# Designing a minibinder for a DUF1330 protein

The target is a DUF1330 domain-containing protein from Rhizorhabdus argentea.

Target sequence: MSIYVVSVLDKQDPETYMEYSRRARLPLAEVGGEIVVSSDAPVFLEGGEEANRLVILRFNDEEAFDRWWNSETYQNAIPFRHRSAKTFFVAKVPGFEG

Starting binder: MSLEERQKALFLRFLRVLARLAEKHADTRYGRMVAEETEIARKEVERGFDKGQVQFFLDEVSDFIEKHREEPEGRQLIELRRRVKRLLRQ

Computed backbone of the complex, before any changes:
């Protein structure tokens, strides 16, 4: 069953945010994760007025997601995101039949 | 030339100009980091073209490009970014 991760945030310090994103990408590639959406200018039809970035990731299954999320590399990247952006949410969502 | 080959060629041109801008600002951490990410992106594209990774990379470096928008390379990158995004939508 596919797993999706939806991230909505307000990027405030682009340089420090890049430290997060480049570190987060390494374990994503290792587990075969896919970036299905990345936008620095999402149009929120309702809510989200303070947010300026939306990312959707896809994992083939929960095991791949768990390996990514719990990896030392990803966990060590999280403080860079917290210092550089207001994170509204990071949500884990199962896909349909997949 | 296939659509994918055109997309790759245009993105590689974007990367060459970005590398010049980043090198020009190698006295800063931001410039050095962008230079590193640019080289990684070039190697990844040579191993296989992935539209999602290209779109992600364009977003990642956009703030650096905008910071230097008054420089010739910055202006060129703004235009190249627009062209790459347009070609990826086809």

All structures and outcomes here come from computer prediction, not laboratory measurement.

## Candidate 1

Q: The starting binder is the working design. What happens on swapping its glutamate 37 to phenylalanine, isoleucine 40 to alanine and glutamate 60 to lysine? In helix 2, Glu37 touches target Met18 and salt-bridges Arg22 and Arg25, while Ile40 grazes Arg25. In helix 3, Glu60 hydrogen-bonds to target Ser21.

A: Affinity is expected to drop sharply. No reliable binding arrangement emerges, perhaps because two acids facing an arginine-rich surface disappear.

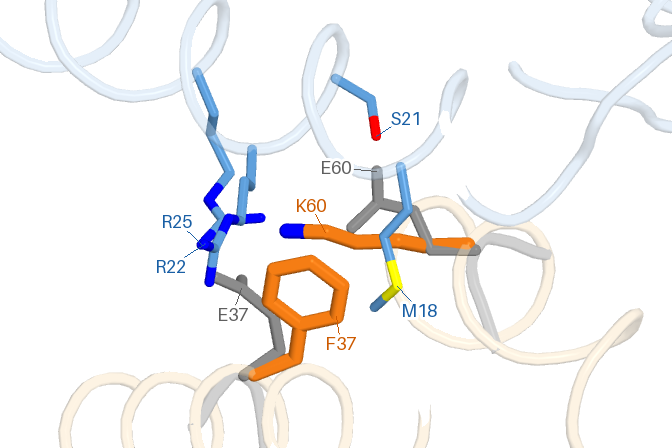
Phe37 and Lys60 overlaid on the earlier pose near target Arg22 and Arg25 (old side chains gray, new orange, target blue). The close-ups each come from a single predicted structure, whose polar contacts are dashed; only those that persist from model to model count as bonds in the text.

## Candidate 2

Q: Binder Arg29, in helix 2, salt-bridges target Glu19; Tyr30 touches Glu15 and makes a backbone hydrogen bond to it; Ile40 skims Arg25. What about arginine 29 to tyrosine, tyrosine 30 to asparagine and isoleucine 40 to tryptophan?

A: The trio is expected to reduce affinity greatly. Placement becomes uncertain, possibly through losing a charge pair and ring packing together.

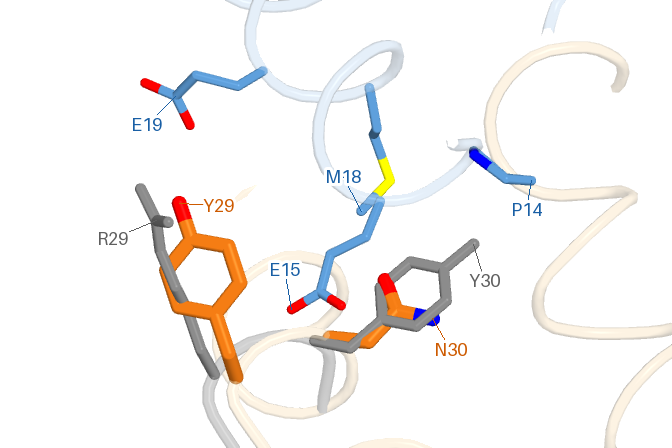
Tyr29 and Asn30 near target Glu15 and Glu19.

## Candidate 3

Q: Binder Met33, in helix 2, nestles among target Glu15, Met18, Glu19 and Arg22. What does methionine 33 to alanine do?

A: This swap alone is expected to reduce affinity severely. The complex cannot be modelled reliably; alanine is probably too short to reach those neighbours.

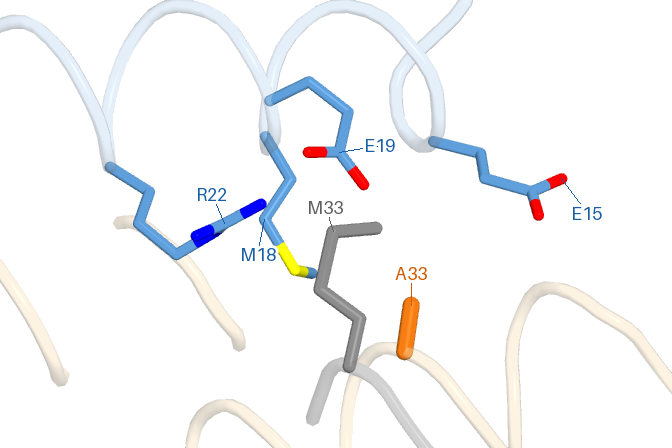
Methionine 33 to alanine, with target Glu15, Met18, Glu19 and Arg22.

## Candidate 4

Q: How do arginine 29 to histidine, aspartate 59 to lysine and glutamate 60 to aspartate fare? Binder Arg29 pairs with target Glu19, Glu60 bonds to Ser21, and Asp59, in helix 3, brushes Ser38, Ser39 and Asp40.

A: They are expected to reduce affinity. Asp60 keeps its bond, but His29 only hydrogen-bonds to Glu19, Lys59 edges toward target Arg53, and binder Phe56 leaves Ser38. The lost salt bridge may contribute.

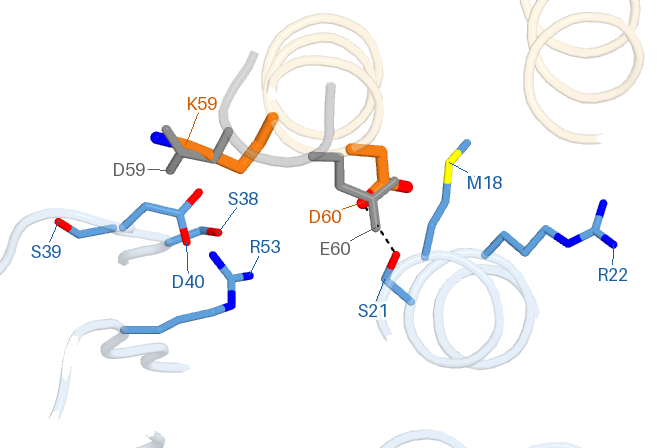
Lys59 and Asp60 near target Ser21, Ser38 and Arg53.

## Candidate 5

Q: Binder Glu36 salt-bridges target Arg22, Glu37 bridges Arg22 and Arg25, and Glu44 grazes Arg25. What follows from glutamate 36 to tyrosine, glutamate 37 to aspartate and glutamate 44 to proline, all in helix 2?

A: A large loss of affinity is expected. Tyr36 merely brushes Arg22, the shorter Asp37 bridges only Arg22, and Pro44 makes no lasting contact. Weaker charge pairing and proline's strain on the helix are plausible causes.

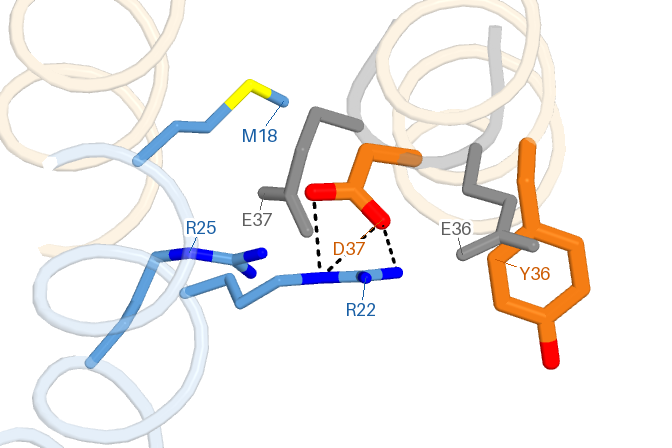
Tyr36 and Asp37 near target Met18, Arg22 and Arg25.

## Candidate 6

Q: What about methionine 33 to leucine, glutamate 36 to arginine and glutamate 60 to tyrosine? Binder Met33 lies between target Glu15 and Arg22, Glu36 pairs with Arg22, and Glu60 bonds to Ser21.

A: Together they are expected to reduce affinity steeply. No dependable pose results. Arg36 may repel Arg22, though the other swaps could also matter.

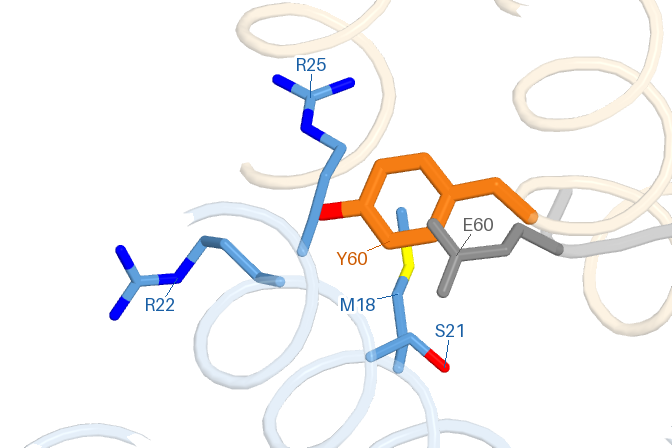
Glutamate 60 to tyrosine, with target Ser21, Arg22 and Arg25.

## Candidate 7

Q: Binder Asp59 only skims target Ser38, Ser39 and Asp40. How does aspartate 59 to tyrosine fare?

A: Expected affinity falls a long way. Tyr59 rests against Ser38, so the contacts leave the loss unexplained; negative charge near target Arg53 may matter.

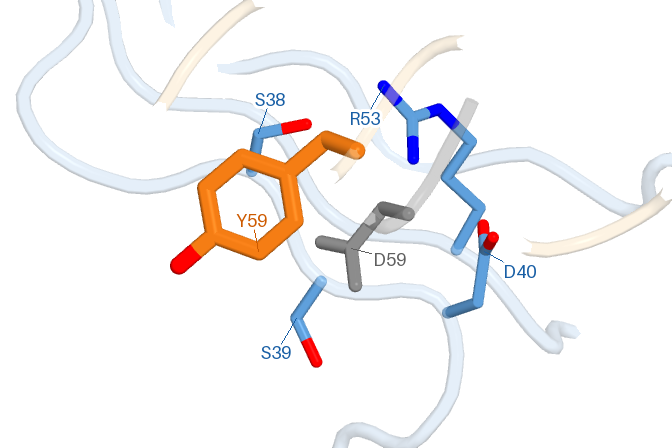
Aspartate 59 to tyrosine, with target Ser38, Asp40 and Arg53.

## Candidate 8

Q: What happens with methionine 33 to lysine, where the binder touches target Glu15, Met18, Glu19 and Arg22?

A: Affinity is expected to stay about level, and the working design stands. Lys33 touches Glu15 and takes over the Glu19 salt bridge from binder Arg29. Binder Ile40 and Glu44 reach target Leu26, and Gln53 bonds to Arg25's backbone. Unlike alanine, lysine may have the length and charge to offset lost packing.

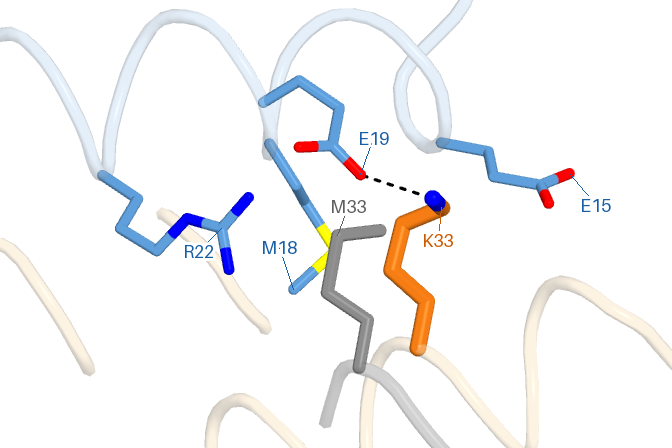
Methionine 33 to lysine, with target Glu15 and Glu19.

## Candidate 9

Q: Binder Arg29 pairs with target Glu19, and Glu36 with Arg22. Asp63, in helix 3, salt-bridges Lys11, touches Pro14 and lies near the like-charged Asp40. What about arginine 29 to isoleucine, glutamate 36 to lysine and aspartate 63 to phenylalanine?

A: These swaps are expected to reduce affinity drastically. The binder finds no convincing position, probably because each removes a salt bridge.

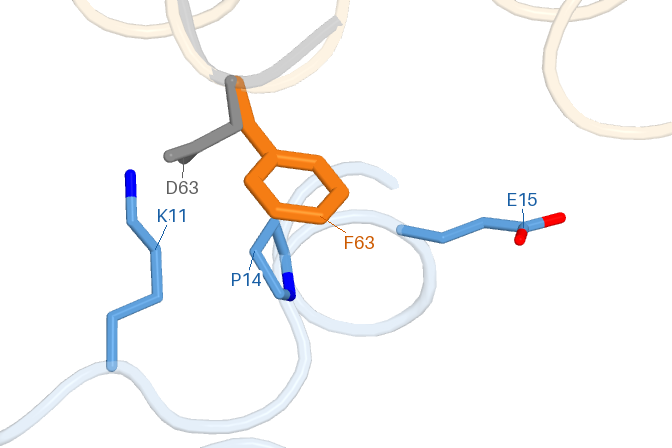
Phe63 overlaid on the earlier pose near target Lys11 and Pro14.

## Candidate 10

Q: What follows from glutamate 36 to lysine, glutamate 37 to proline and phenylalanine 56 to glycine? Both binder glutamates engage target Arg22, Glu37 also bridges Arg25, and Phe56, in helix 3, lies against Arg25, Ile35 and Ser38.

A: Much weaker affinity is expected. Docking is uncertain. Charge pairs and ring packing are removed, and proline and glycine may destabilize both helices.

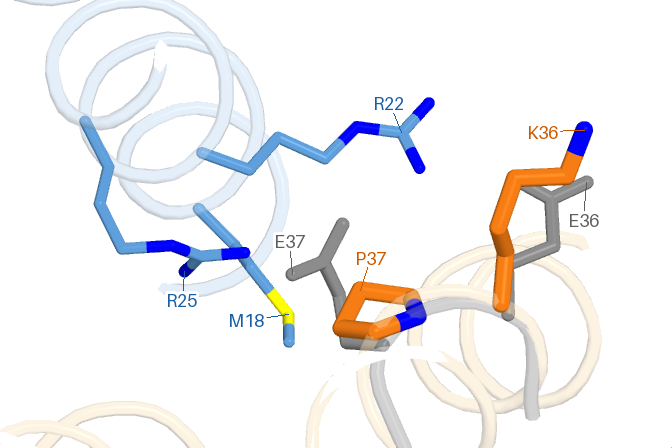
Lys36 and Pro37 overlaid on the earlier pose near target Arg22 and Arg25.

## Candidate 11

Q: Binder Arg29 bridges target Glu19, Ile40 grazes Arg25, and Glu60 bonds to Ser21. How do arginine 29 to lysine, isoleucine 40 to valine and glutamate 60 to lysine fare?

A: The set is expected to reduce affinity heavily. Lys29 only brushes Glu15 and Glu19, and Val40 loses contact. Lys60 touches Met18 but approaches Arg25, which loses its bridge to binder Glu37, suggesting unwelcome positive charge.

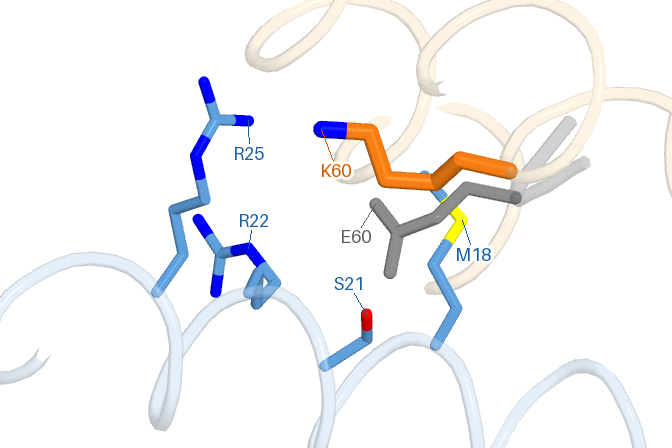
Glutamate 60 to lysine, with target Met18 and Arg25.

## Candidate 12

Q: Binder Arg29 salt-bridges target Glu19. What does arginine 29 to isoleucine do alone?

A: It is expected to reduce affinity. Ile29 just skims Glu15, and binder Phe56 slips off target Ser38. A long, positive side chain apparently suits this acidic patch.

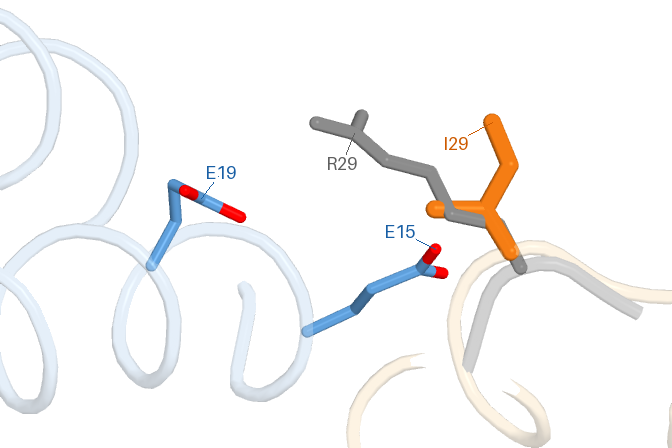
Arginine 29 to isoleucine, with target Glu15 and Glu19.

## Candidate 13

Q: Binder Ala41, in helix 2, has no lasting target contact. What about alanine 41 to methionine?

A: The swap is expected to enhance affinity greatly and enters the working design. Met41 only grazes target Arg25, but binder Gln53 now touches and hydrogen-bonds to that arginine, and Phe56 reaches Ser21. The benefit seems indirect, perhaps from settling helix 3 against the target.

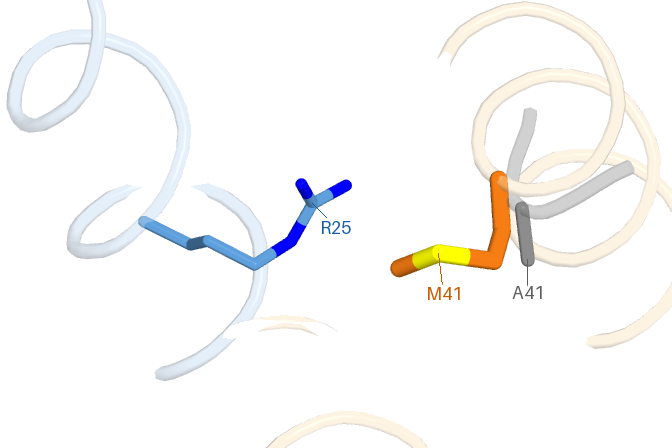
Alanine 41 to methionine, with target Arg25.

## Candidate 14

Q: Binder Asp59 now hydrogen-bonds to target Ser38 and Ser39's backbone, touches the like-charged Asp40 and salt-bridges Arg53. What happens with aspartate 59 to asparagine?

A: Expect a major reduction in affinity. Asn59 bonds only to Ser38's backbone, and binder Glu44 and Gln53 lose their holds on target Arg25. Since asparagine is similar in size, the charge probably matters, consistent with the tyrosine result.

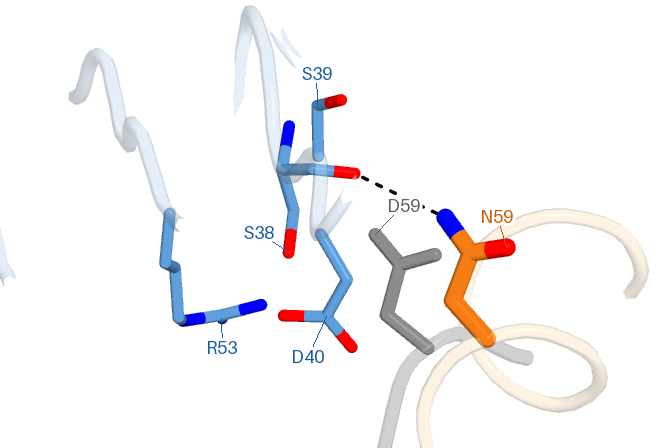
Aspartate 59 to asparagine, with target Ser38, Ser39 and Arg53.

## Candidate 15

Q: What about arginine 29 to glutamine, tyrosine 30 to aspartate and glutamate 36 to glutamine? Binder Arg29 now bridges target Glu15 and Glu19, Tyr30 leans on Glu15, and Glu36 pairs with Arg22.

A: Affinity is expected to fall steeply. No trustworthy complex forms; the glutamines cannot make salt bridges, and Asp30 may repel Glu15.

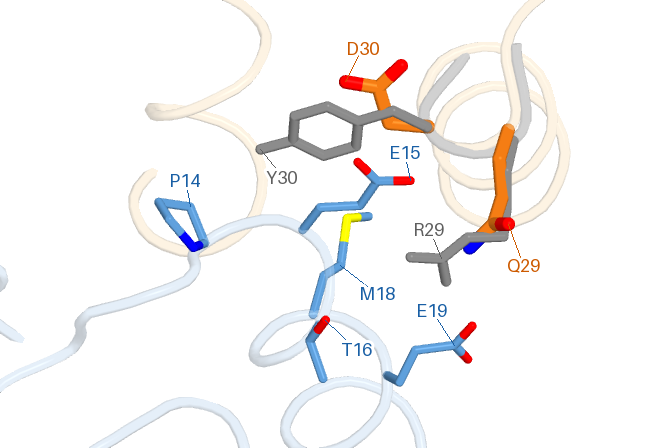
Gln29 and Asp30 overlaid on the earlier pose near target Glu15 and Glu19.

## Candidate 16

Q: Binder Glu44 now salt-bridges target Arg25, Glu60 touches Met18 and bonds to Ser21 and Arg22's backbone, and Asp63 pairs with Lys11. What follows from glutamate 44 to lysine, glutamate 60 to lysine and aspartate 63 to tyrosine?

A: They are expected to reduce affinity by a wide margin. The binding mode is unresolved, plausibly because lysines replace acids facing a positive surface.

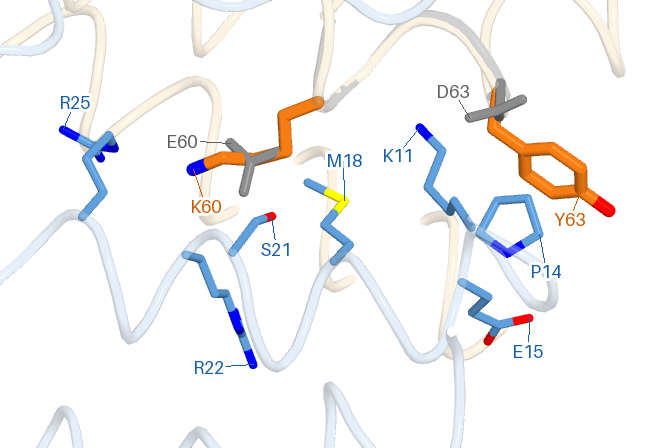
Lys60 and Tyr63 overlaid on the earlier pose near target Lys11, Ser21 and Arg25.

## Candidate 17

Q: How do valine 34 to isoleucine, glutamate 44 to tyrosine and phenylalanine 56 to glutamate fare? Binder Val34, in helix 2, touches target Met18, Glu44 bridges Arg25, and Phe56 covers Ser21, Arg25, Ile35 and Ser38.

A: Far lower affinity is expected. Ile34 still touches Met18, but Tyr44 loses contact. Glu56 bonds to target Ser38 and Arg53, and binder Glu60 bridges Arg25, while binder Gln53 releases Arg25 and Asp59 loses its Ser38 bond. New charge pairs apparently cannot offset these losses and the missing ring.

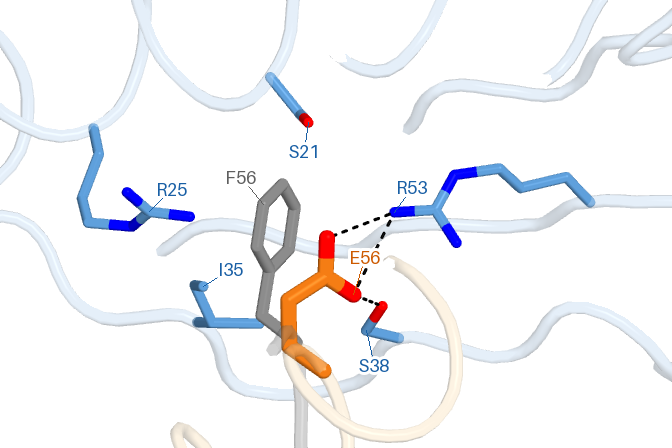
Phenylalanine 56 to glutamate, with target Ile35, Ser38 and Arg53.

## Candidate 18

Q: Binder Tyr30 leans on target Glu15, Ile40 grazes Arg25, and Glu60 contacts Met18, Ser21 and Arg22. What about tyrosine 30 to phenylalanine, isoleucine 40 to valine and glutamate 60 to aspartate?

A: The combination is expected to enhance affinity and joins the working design. Phe30 keeps the backbone bond to Glu15 and adds Pro14 and Met18, Val40 still grazes Arg25, and Asp60 bonds to Ser21 and salt-bridges target Arg53. Binder Phe56, Asp59 and Ser62 gain contacts with target Val55, Arg53 and Asp40, respectively. Broader packing and the new bridge may help, but no swap is isolated, and Val40 and Asp60 also appear in weaker candidates.

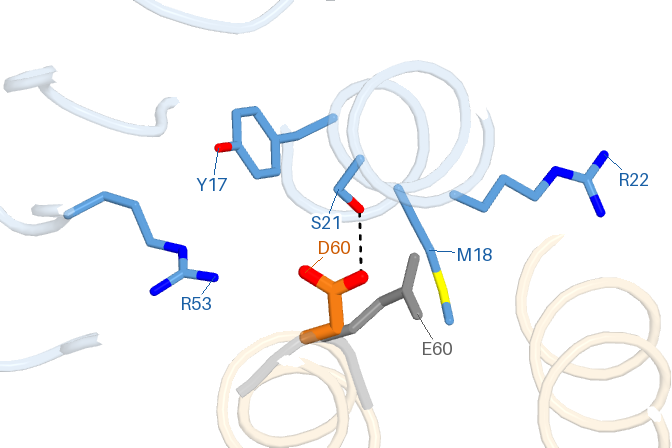
Glutamate 60 to aspartate, with target Ser21 and Arg53.

## What this target wants

The best design carries Phe30, Val40, Met41 and Asp60, with a confidently modelled interface and far higher expected affinity than the start.

Final binder: MSLEERQKALFLRFLRVLARLAEKHADTRFGRMVAEETEVMRKEVERGFDKGQVQFFLDDVSDFIEKHREEPEGRQLIELRRRVKRLLRQ

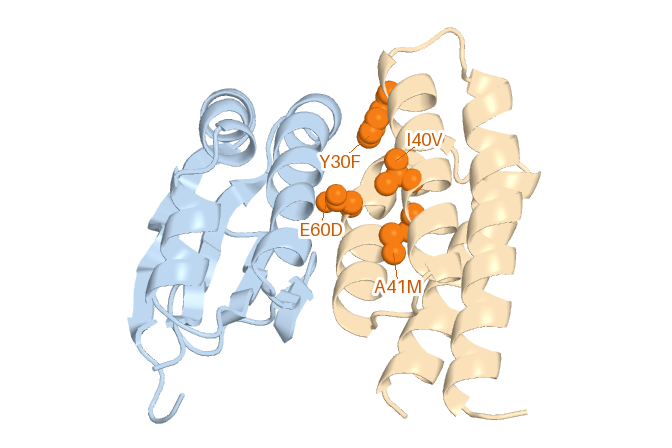
The final complex, with the target pale blue, the binder pale orange and changed side chains as orange spheres.

The predictions favor matched charges: binder Arg29 facing target Glu15 and Glu19; acids at binder 36, 37 and 44 facing Arg22 and Arg25; aspartates at 59 and 60 facing Arg53; and Asp63 facing Lys11. For packing, they favor a long side chain at binder 33 and rings at 30 and 56, with methionine at 41 apparently supporting the contacts around target Arg25.

They argue against alanine at binder 33, isoleucine at 29 and removing the charge at 59. Positive charges facing the target's arginines, and proline or glycine in the binder's helices, also look unfavorable, though that evidence comes only from combined swaps.